# Fitting a Minibinder to the Strand and Helix of a Thioesterase

The starting design was a 79-residue minibinder that sat against a thioesterase from Methanocorpusculaceae, with its fourth strand paired to a target strand and its first helix resting beside a target helix. All structures and outcomes described here were computed, and none was measured in an experiment.

Target sequence: MQLKTVIRVDWDDLDAYGHVNNLIILRYVQTSRIHLCEEVGLMKGSTRPAHAPILAATSCRYCKPLYYPGTVTVDSVVTEVKNTSFLISHSIYDSDANLIATAEDVLVYFDYESECKTPIPDDLRERLLRFCSTETK

Starting binder sequence: SRFARAVAREAIRQLAKQLEWSESDFDPNRSLTPLGDDRYELRARARPWDFILRFRVLRDPAGGFALIGESIRMTRSSR

The predicted pose of the binder on its target:
């Protein structure tokens, strides 16, 4: 299934020409990334967890300008779950459903006690796979 | 060139604002490479992150410019 995150375009996001700065899209991607991590239990909503996702890489491609006022919808799916890492793909739409950007995240499952990446446990793997839009590879 | 330095500085300013960082968090040793057709690639670092930005520059006859972002990649380096 796909995770939807709706974000309001902030007045402070505008450039000198009254357009949303193209580089600002990373903040919208970050909001959706956090939302997905909360949905799978990686962000417990309590104090410091023993394990956490670490962002290893993110990339974004910009397709169209985004304008104020309006909202952004970020549709996120898990594209792959590896031994110690997983990938999220994001599609960012304006309020007219135009694709304005795509993004890809690489996250690593990290154990704070050992200070290293660690295998994704089966229950977390299952929860991550619920957000997969394609069959598991 | 003076134009290249202005473009790189503006890209870093926008990136820093987006990340809620200071421009000083970015290593001053950065490179801007023309890709043709008014497109550019900026390589920059703010530990632990390596950045590759690609964008187009729209020039204004009065000497200003705007950046039209094409892509950004952030990769956590081991250094």
């Amino acid at each position: 299934m796909q995770l939807k995150t709706v974000i309001r375009v902030d007045w402070d996001d505008l450039d000198a020409y009254g357009h949303v700065n193209n580089l600002i899209i990373l903040r919208y991607v970050q909001t959706s990334r956090i939302h997905l991590c909360e949905e799978v239990g990686l962000m417990k909503g309590s104090t410091r967890p023993a394990h956490a996702p670490i962002l290893a890489a993110t990339s974004c491609r910009y397709c169209k300008p985004l304008y104020y006022p309006g909202t952004v919808t970020v549709d996120s799916v898990v594209t792959e779950v590896k031994n110690t890492s997983f990938l999220i793909s994001h599609s960012i739409y304006d309020s007219d459903a135009n694709l304005i950007a795509t993004a890809e995240d690489v996250l690593v499952y990290f154990d704070y006690e050992s200070e290293c990446k660690t295998p994704i446990p089966d229950d977390l793997r299952e929860r991550l796979l619920r957000f997969c839009s394609t069959e598991t590879k | 060139s003076r134009f290249a330095r202005a473009v790189a500085r503006e890209a870093i300013r926008q990136l820093a604002k987006q990340l809620e960082w200071s421009e000083s968090d970015f290593d001053p040793n950065r490179s801007l490479t023309p890709l043709g057709d008014d497109r550019y690639e900026l390589r920059a670092r703010a530990r632990p992150w390596d950045f590759i930005l690609r964008f187009r520059v729209l020039r204004d006859p009065a000497g200003g410019f705007a950046l039209i972002g094409e892509s950004i990649r952030m990769t956590r380096s081991s250094r």

Along the paired strands, binder Glu70, Ile72, Met74 and Arg76 formed backbone hydrogen bonds with target Tyr62, Cys60, Thr58 and Ala56, respectively. On the binder's helix, Gln18 lay against target Leu23, Ile24 and Leu26, while Gln14 hydrogen-bonded to target Asn21 and Lys17 to the backbone of target Asp12. Binder Trp49 met target Leu55, and binder Ala66 met target Tyr17.

## The helix face and the paired strand

The first mutant combined Q18D, G69A, S71E and R76F, and it ranked about level with the starting design. On the binder's helix, Asp18 hydrogen-bonded to target Asn21, a partner that binder Gln14 lost, and gave up the packing against target Ile24 and Leu26. On the strand, Ala69 settled against target Asn22 and Tyr62, and Glu71 formed a salt bridge with target Arg61, but Phe76 lost the arginine's contacts with target Ile54 and Leu55. Gains and losses may have cancelled. The starting design remained the incumbent, meaning the best design so far and the parent of the next mutant.

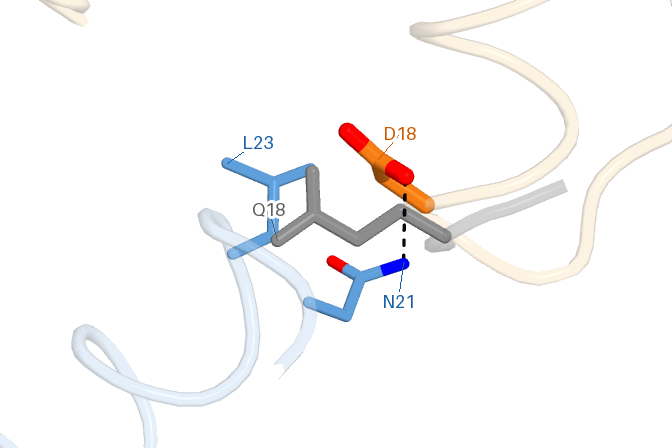
Q18D beside target Asn21 and Leu23, with the old binder laid onto the new pose, the old side chain in gray, the new one in orange and target residues in blue. These views use one predicted model apiece and draw its polar contacts as dashes; some don't hold up in repeat predictions, and the text doesn't count them.

With Q14T, F65Y, I68K and G69S together, predicted binding was essentially unchanged. The shorter Thr14 lost the helix's hydrogen bond to target Asn21, and Tyr65 found no lasting contact. Further along the fourth strand, Lys68 hydrogen-bonded to target His19, while Ser69 leaned on target Tyr62 and bonded through its backbone to target Asn22. This exchange of mostly polar contacts was not carried forward.

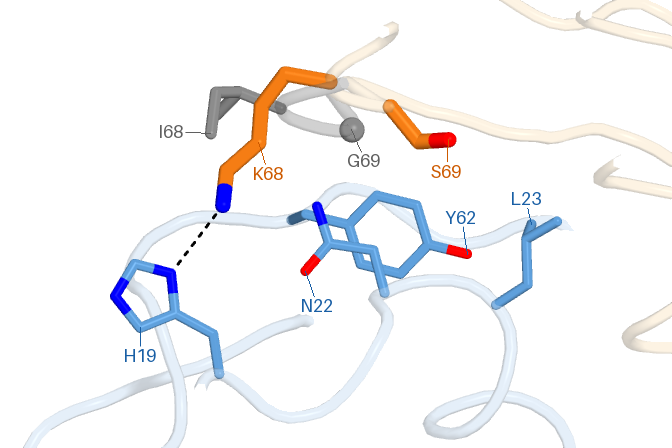
G69S and I68K with target His19, Asn22, Leu23 and Tyr62.

E70K, in the paired strand, was predicted to be tolerated, and the incumbent stood. Lysine kept the backbone hydrogen bond that glutamate had made with target Tyr62. Because that bond uses no side-chain atoms, the charge at this position probably mattered little.

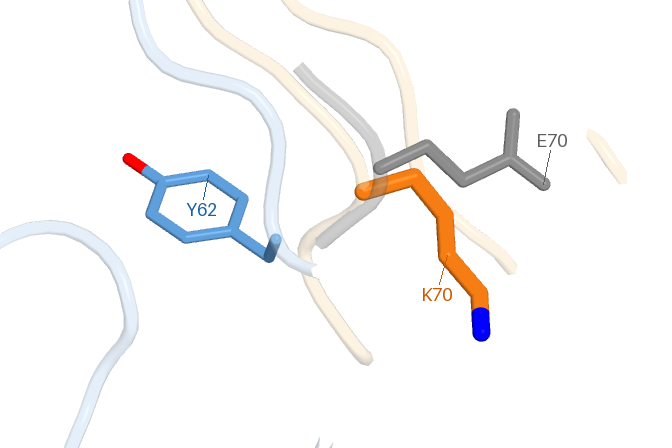
E70K opposite target Tyr62.

E70F, at the same position, ranked worse and was dropped. The backbone bond survived and the new ring packed against target Tyr62, but binder Ile72 lost its own contact with that tyrosine, and binder Ala66 came away from target Tyr17. The bulky ring may have gained its contact by disturbing the fit around it.

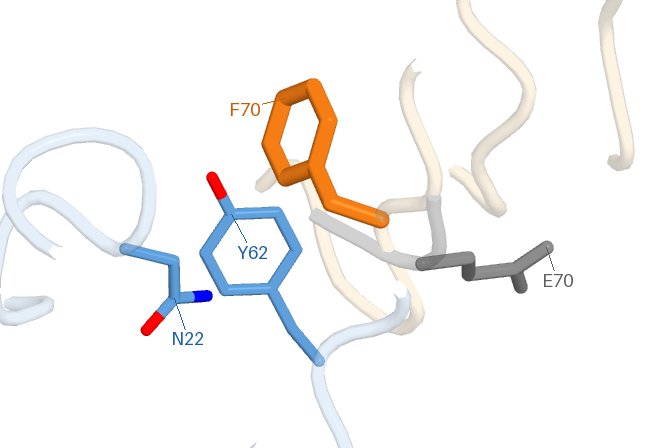
E70F with target Asn22 and Tyr62.

## Around target Leu23 and Tyr17

Q18L, on the binder's helix, improved predicted binding and gave a new incumbent. Glutamine had held a polar amide against target Leu23, Ile24 and Leu26, hydrogen-bonding to the backbone of Leu23. Leucine gave up that bond but kept the packing, extended it to target Arg27, and bonded to Arg27 through its own backbone. A hydrocarbon side chain plausibly suited this nonpolar patch better, since an amide must shed bound water to be buried.

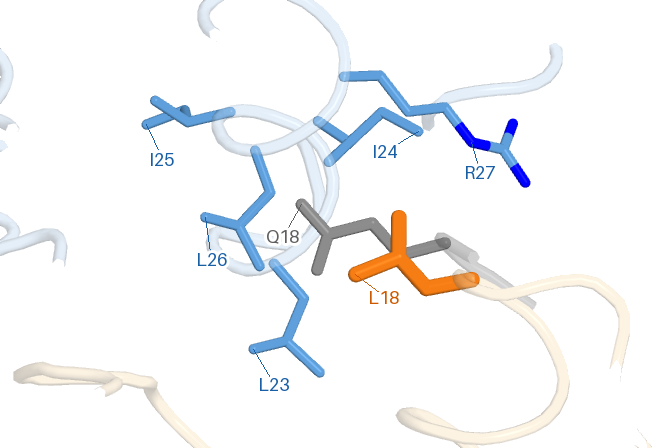
Q18L against the target segment from Leu23 to Arg27.

When E70F was made on the Leu18 incumbent, the mutant ranked far worse. Phe70 retained the backbone pairing and now pressed against target Asn22, Leu23 and Tyr62. However, binder Gly69 lost the backbone hydrogen bond to target Asn22 that it made in the incumbent, and binder Ile72 again parted from target Tyr62. In both backgrounds the ring seemed to crowd its neighbors, so Glu70 stayed.

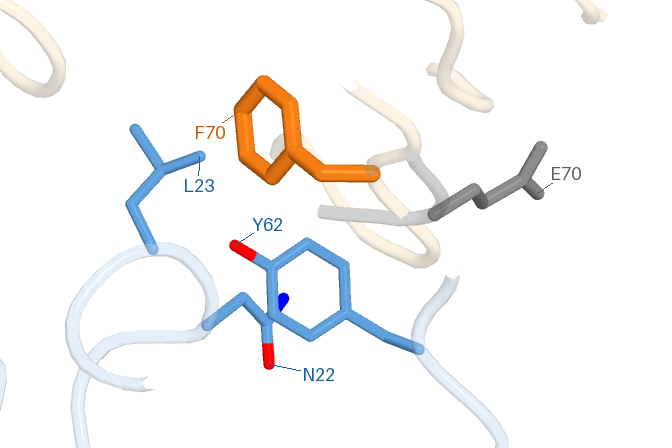
E70F among target Asn22, Leu23 and Tyr62.

The change A66L left predicted binding about where it was and was not kept. Alanine, early in the binder's fourth strand, already rested on target Tyr17, and the larger leucine reached no additional partner.

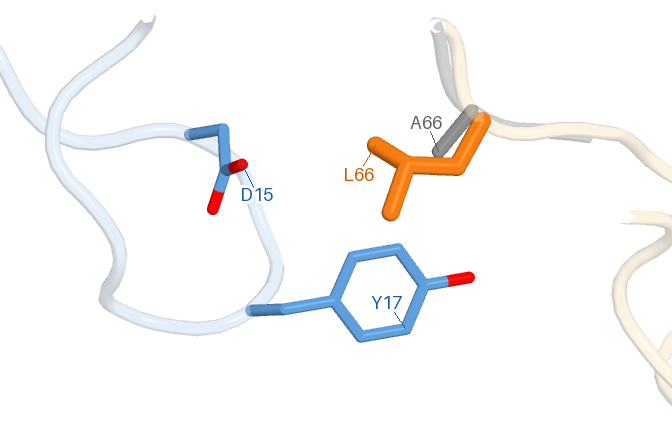
A66L near target Asp15 and Tyr17.

## Around target Thr58 and the interface rim

A mutant carrying Q14H, D60I, M74H and R79K was predicted to be severely damaging. In the incumbent, Gln14 bonded to target Asn21 and Met74 paired with and packed against target Thr58, while Asp60 in the third strand and Arg79 at the tail had no stable contacts. The mutant could not be placed reliably on the target, so no new contacts could be read. A polar histidine within the paired strand was one possible cause, but no change could be singled out, and all were discarded.

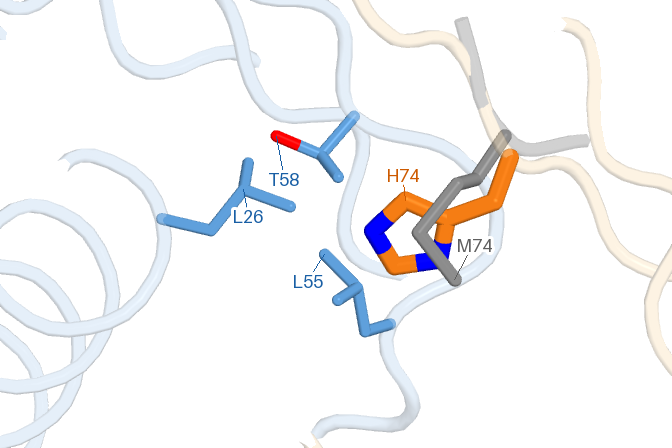
M74H with target Leu26, Leu55 and Thr58.

Predicted binding was reduced by the combination of R9Q, L18Q, E20R and M74F, which was also set aside. Binder position 9 stayed clear of the target, and the restored Gln18 lost leucine's packing against target Leu26 and Arg27. Arg20, in a binder loop, brought a positive charge close to that same arginine. Phe74 kept the contacts with target Thr58 and added target Leu26. Reversing Q18L probably contributed, given its earlier effect alone, and charge repulsion may have added to the loss.

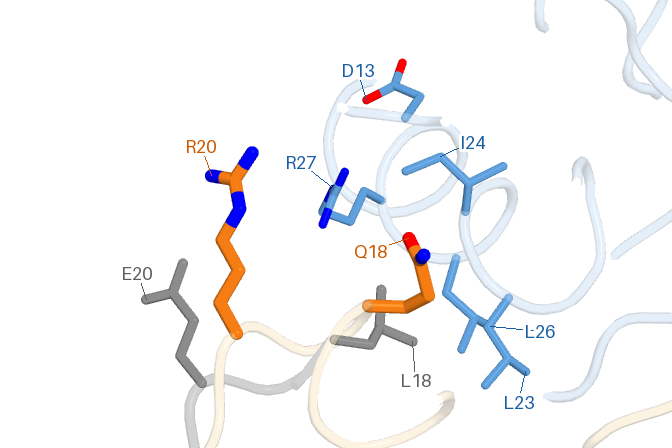
L18Q and E20R with target Leu23, Ile24, Leu26 and Arg27.

The A66I mutant ranked alongside the incumbent without replacing it. Like alanine and leucine, isoleucine lay against target Tyr17, which suggested that branching mattered as little as size there.

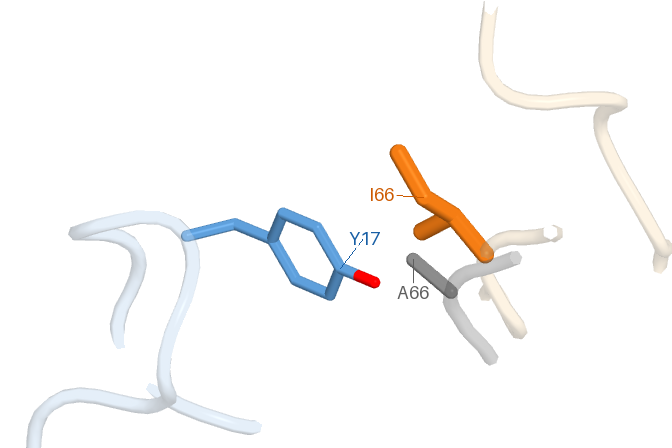
A66I next to target Tyr17.

R73S was predicted to be tolerated, though it was not adopted. Serine touched target Ser59 across the paired strands just as arginine had. The long, charged end of binder Arg73 therefore appeared dispensable.

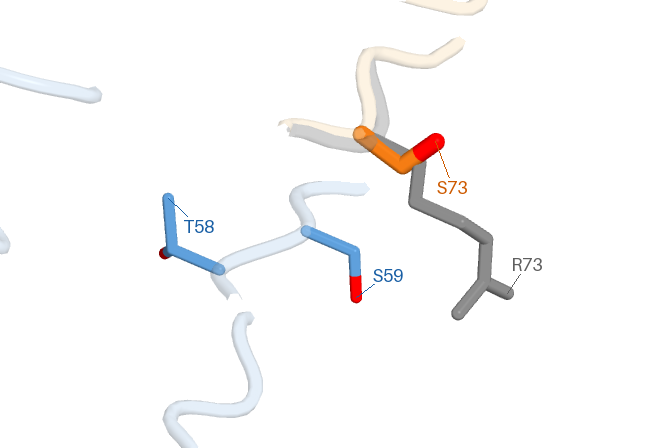
R73S across from target Thr58 and Ser59.

## Along the target strand

I72L ranked better and became part of the incumbent. Isoleucine had packed against target Leu26, Cys60 and Tyr62, whereas leucine retained only the backbone hydrogen bond with Cys60. The contacts did not explain this gain, which came from moving one methyl branch. The result also suggested that lost packing between binder position 72 and target Tyr62 was not the whole reason for the E70F outcomes.

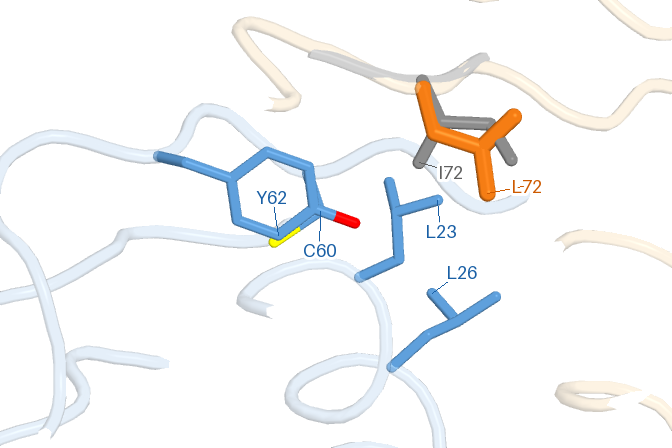
I72L with target Leu23, Leu26, Cys60 and Tyr62.

Together, D60L, I68W, G69A and S71E were predicted to be advantageous, and all four were carried forward. Binder Leu60 packed against target Tyr17, which aspartate had only grazed. Trp68 reached target Pro65, a common kind of partner for an aromatic ring. Ala69 kept glycine's backbone bond to target Asn22 and added packing against target Leu23 and Tyr62. Glu71 lay along target Arg61, as serine had, but with a complementary charge. Broader nonpolar contact may explain the gain, although no change was isolated, and G69A and S71E had already appeared in a mutant that made no headway.

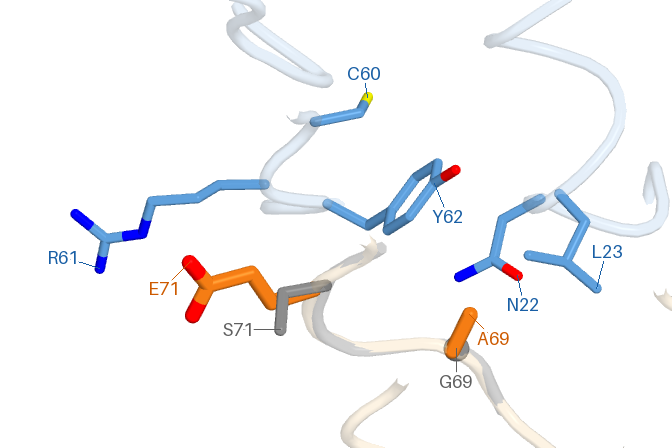
G69A and S71E with target Asn22, Leu23, Cys60, Arg61 and Tyr62.

On its own, R76F reduced predicted binding, and the arginine was retained. At this end of the binder's strand, Arg76 had packed against target Ile54 and Ala56 and hydrogen-bonded to the backbone of target Leu55. Phenylalanine preserved only the packing and backbone pairing with Ala56. Its ring lacks arginine's reach and hydrogen-bond donors, which probably accounted for the loss. In the first mutant, the accompanying changes may have masked this cost.

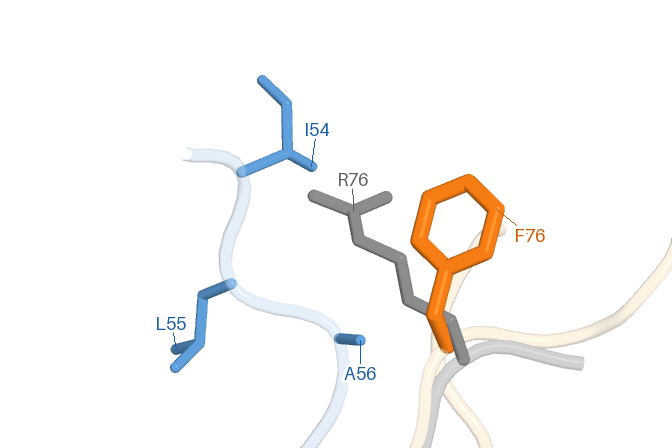
R76F beside target Ile54, Leu55 and Ala56.

The mutant with Q14A, E71D, L72K and R73K ranked far worse and was rejected. Binder position 14 had only glancing contact before and after, and Lys73 still met target Ser59. The shorter Asp71 largely lost hold of target Arg61, while Lys72 kept its backbone pairing but set a charged side chain against target Leu26. Placing charge on that nonpolar surface was a plausible cause, though its effect could not be separated from the others.

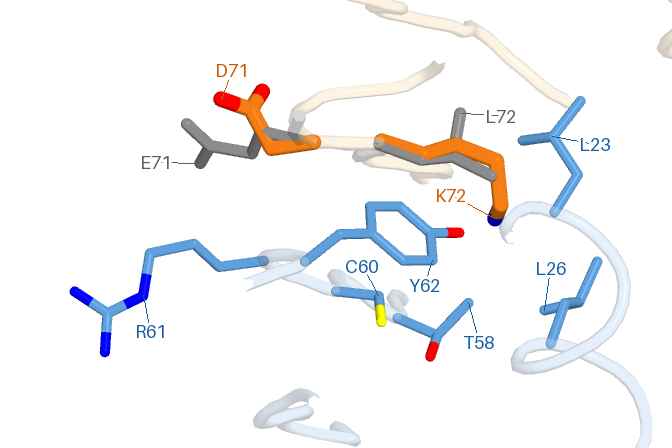
L72K and E71D with target Leu23, Leu26, Thr58, Cys60, Arg61 and Tyr62.

## The target's Tyr17 loop and the binder's helix

A66W left predicted binding much the same. In this incumbent Ala66 only brushed target Tyr17, whereas tryptophan covered both Tyr17 and nearby His19. As with leucine and isoleucine, extra bulk beside this loop brought no clear benefit, and alanine stayed.

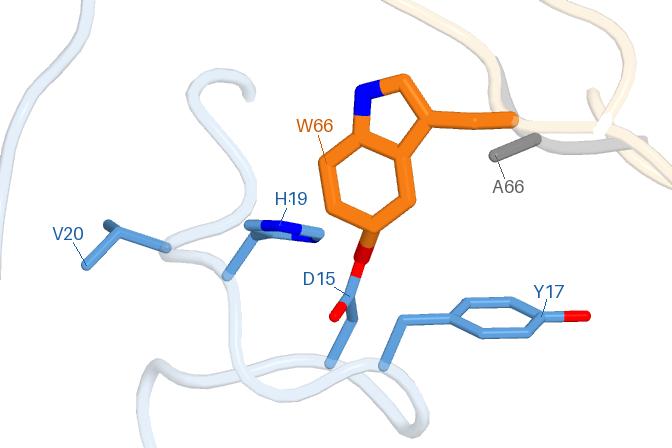
A66W near target Asp15, Tyr17, His19 and Val20.

The L60N mutant ranked about equal to the incumbent, which kept its leucine. The polar asparagine in the binder's third strand lost most of the contact with target Tyr17 at no evident cost. This suggested that packing on Tyr17 was not the main source of the earlier four-change gain.

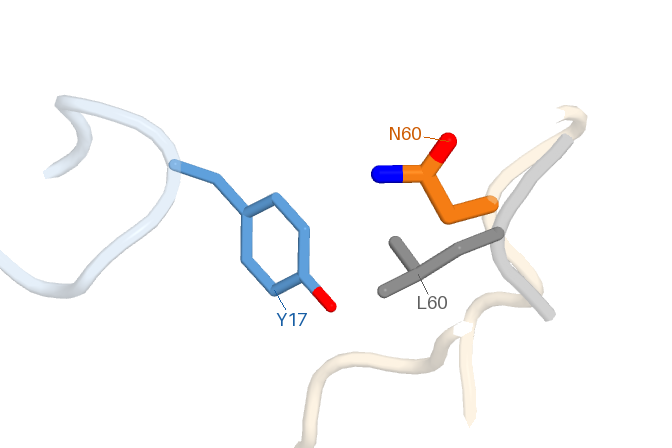
L60N beside target Tyr17.

K17E, a charge reversal on the binder's helix, was predicted to be tolerated and was not taken up. In the incumbent, Lys17 hydrogen-bonded to target Arg27 through its backbone, and glutamate did the same. As with E70K, a main-chain contact seemed indifferent to side-chain charge.

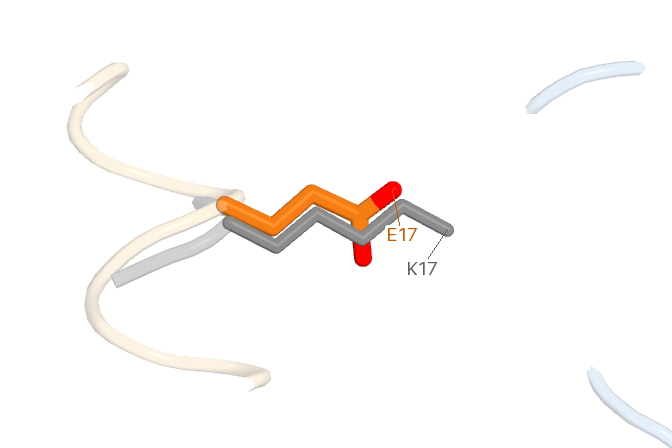
K17E, with no target residue near enough to be drawn.

## The whole interface

The best design carried Q18L, D60L, I68W, G69A, S71E and I72L. It ranked far better than the starting design, and its interface was predicted with confidence.

Final binder sequence: SRFARAVAREAIRQLAKLLEWSESDFDPNRSLTPLGDDRYELRARARPWDFILRFRVLRLPAGGFALWAEELRMTRSSR

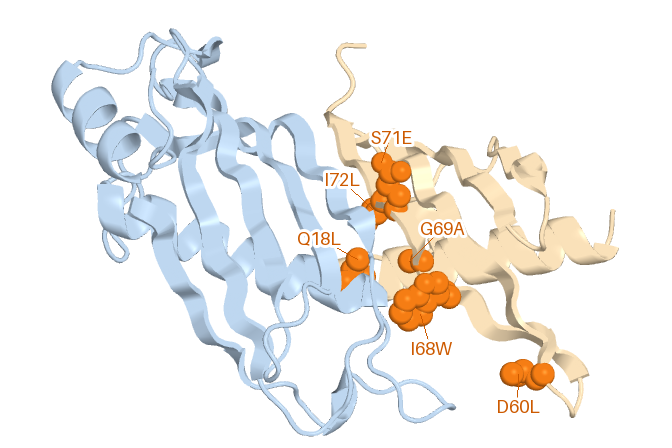
The final complex, with the target in pale blue, the binder in pale orange and the side chains that differ from the start as orange spheres.

The predictions favored a binder that paired its backbone at positions 70, 72, 74 and 76 with the target strand from Tyr62 to Ala56, and covered the nonpolar patch around target Leu23 with leucine at position 18. Single changes also supported leucine over isoleucine at 72 and arginine over phenylalanine at 76. Leu60, Trp68, Ala69 and Glu71 were favored as a group, although Leu60 proved replaceable. Binder Trp49 on target Leu55 and Ala56, Met74 on target Thr58, and Glu20 in a salt bridge with target Arg27 completed the modelled interface, but none was tested alone.

Binder positions 17, 66 and 73 accepted every single change tried, and position 70 accepted either charge. The predictions disfavored phenylalanine at 70 or 76 and a return to polar glutamine at 18. Less certainly, because the evidence came from combined changes, they argued against lysine at 72, histidine at 74 and a positive charge at 20 facing target Arg27.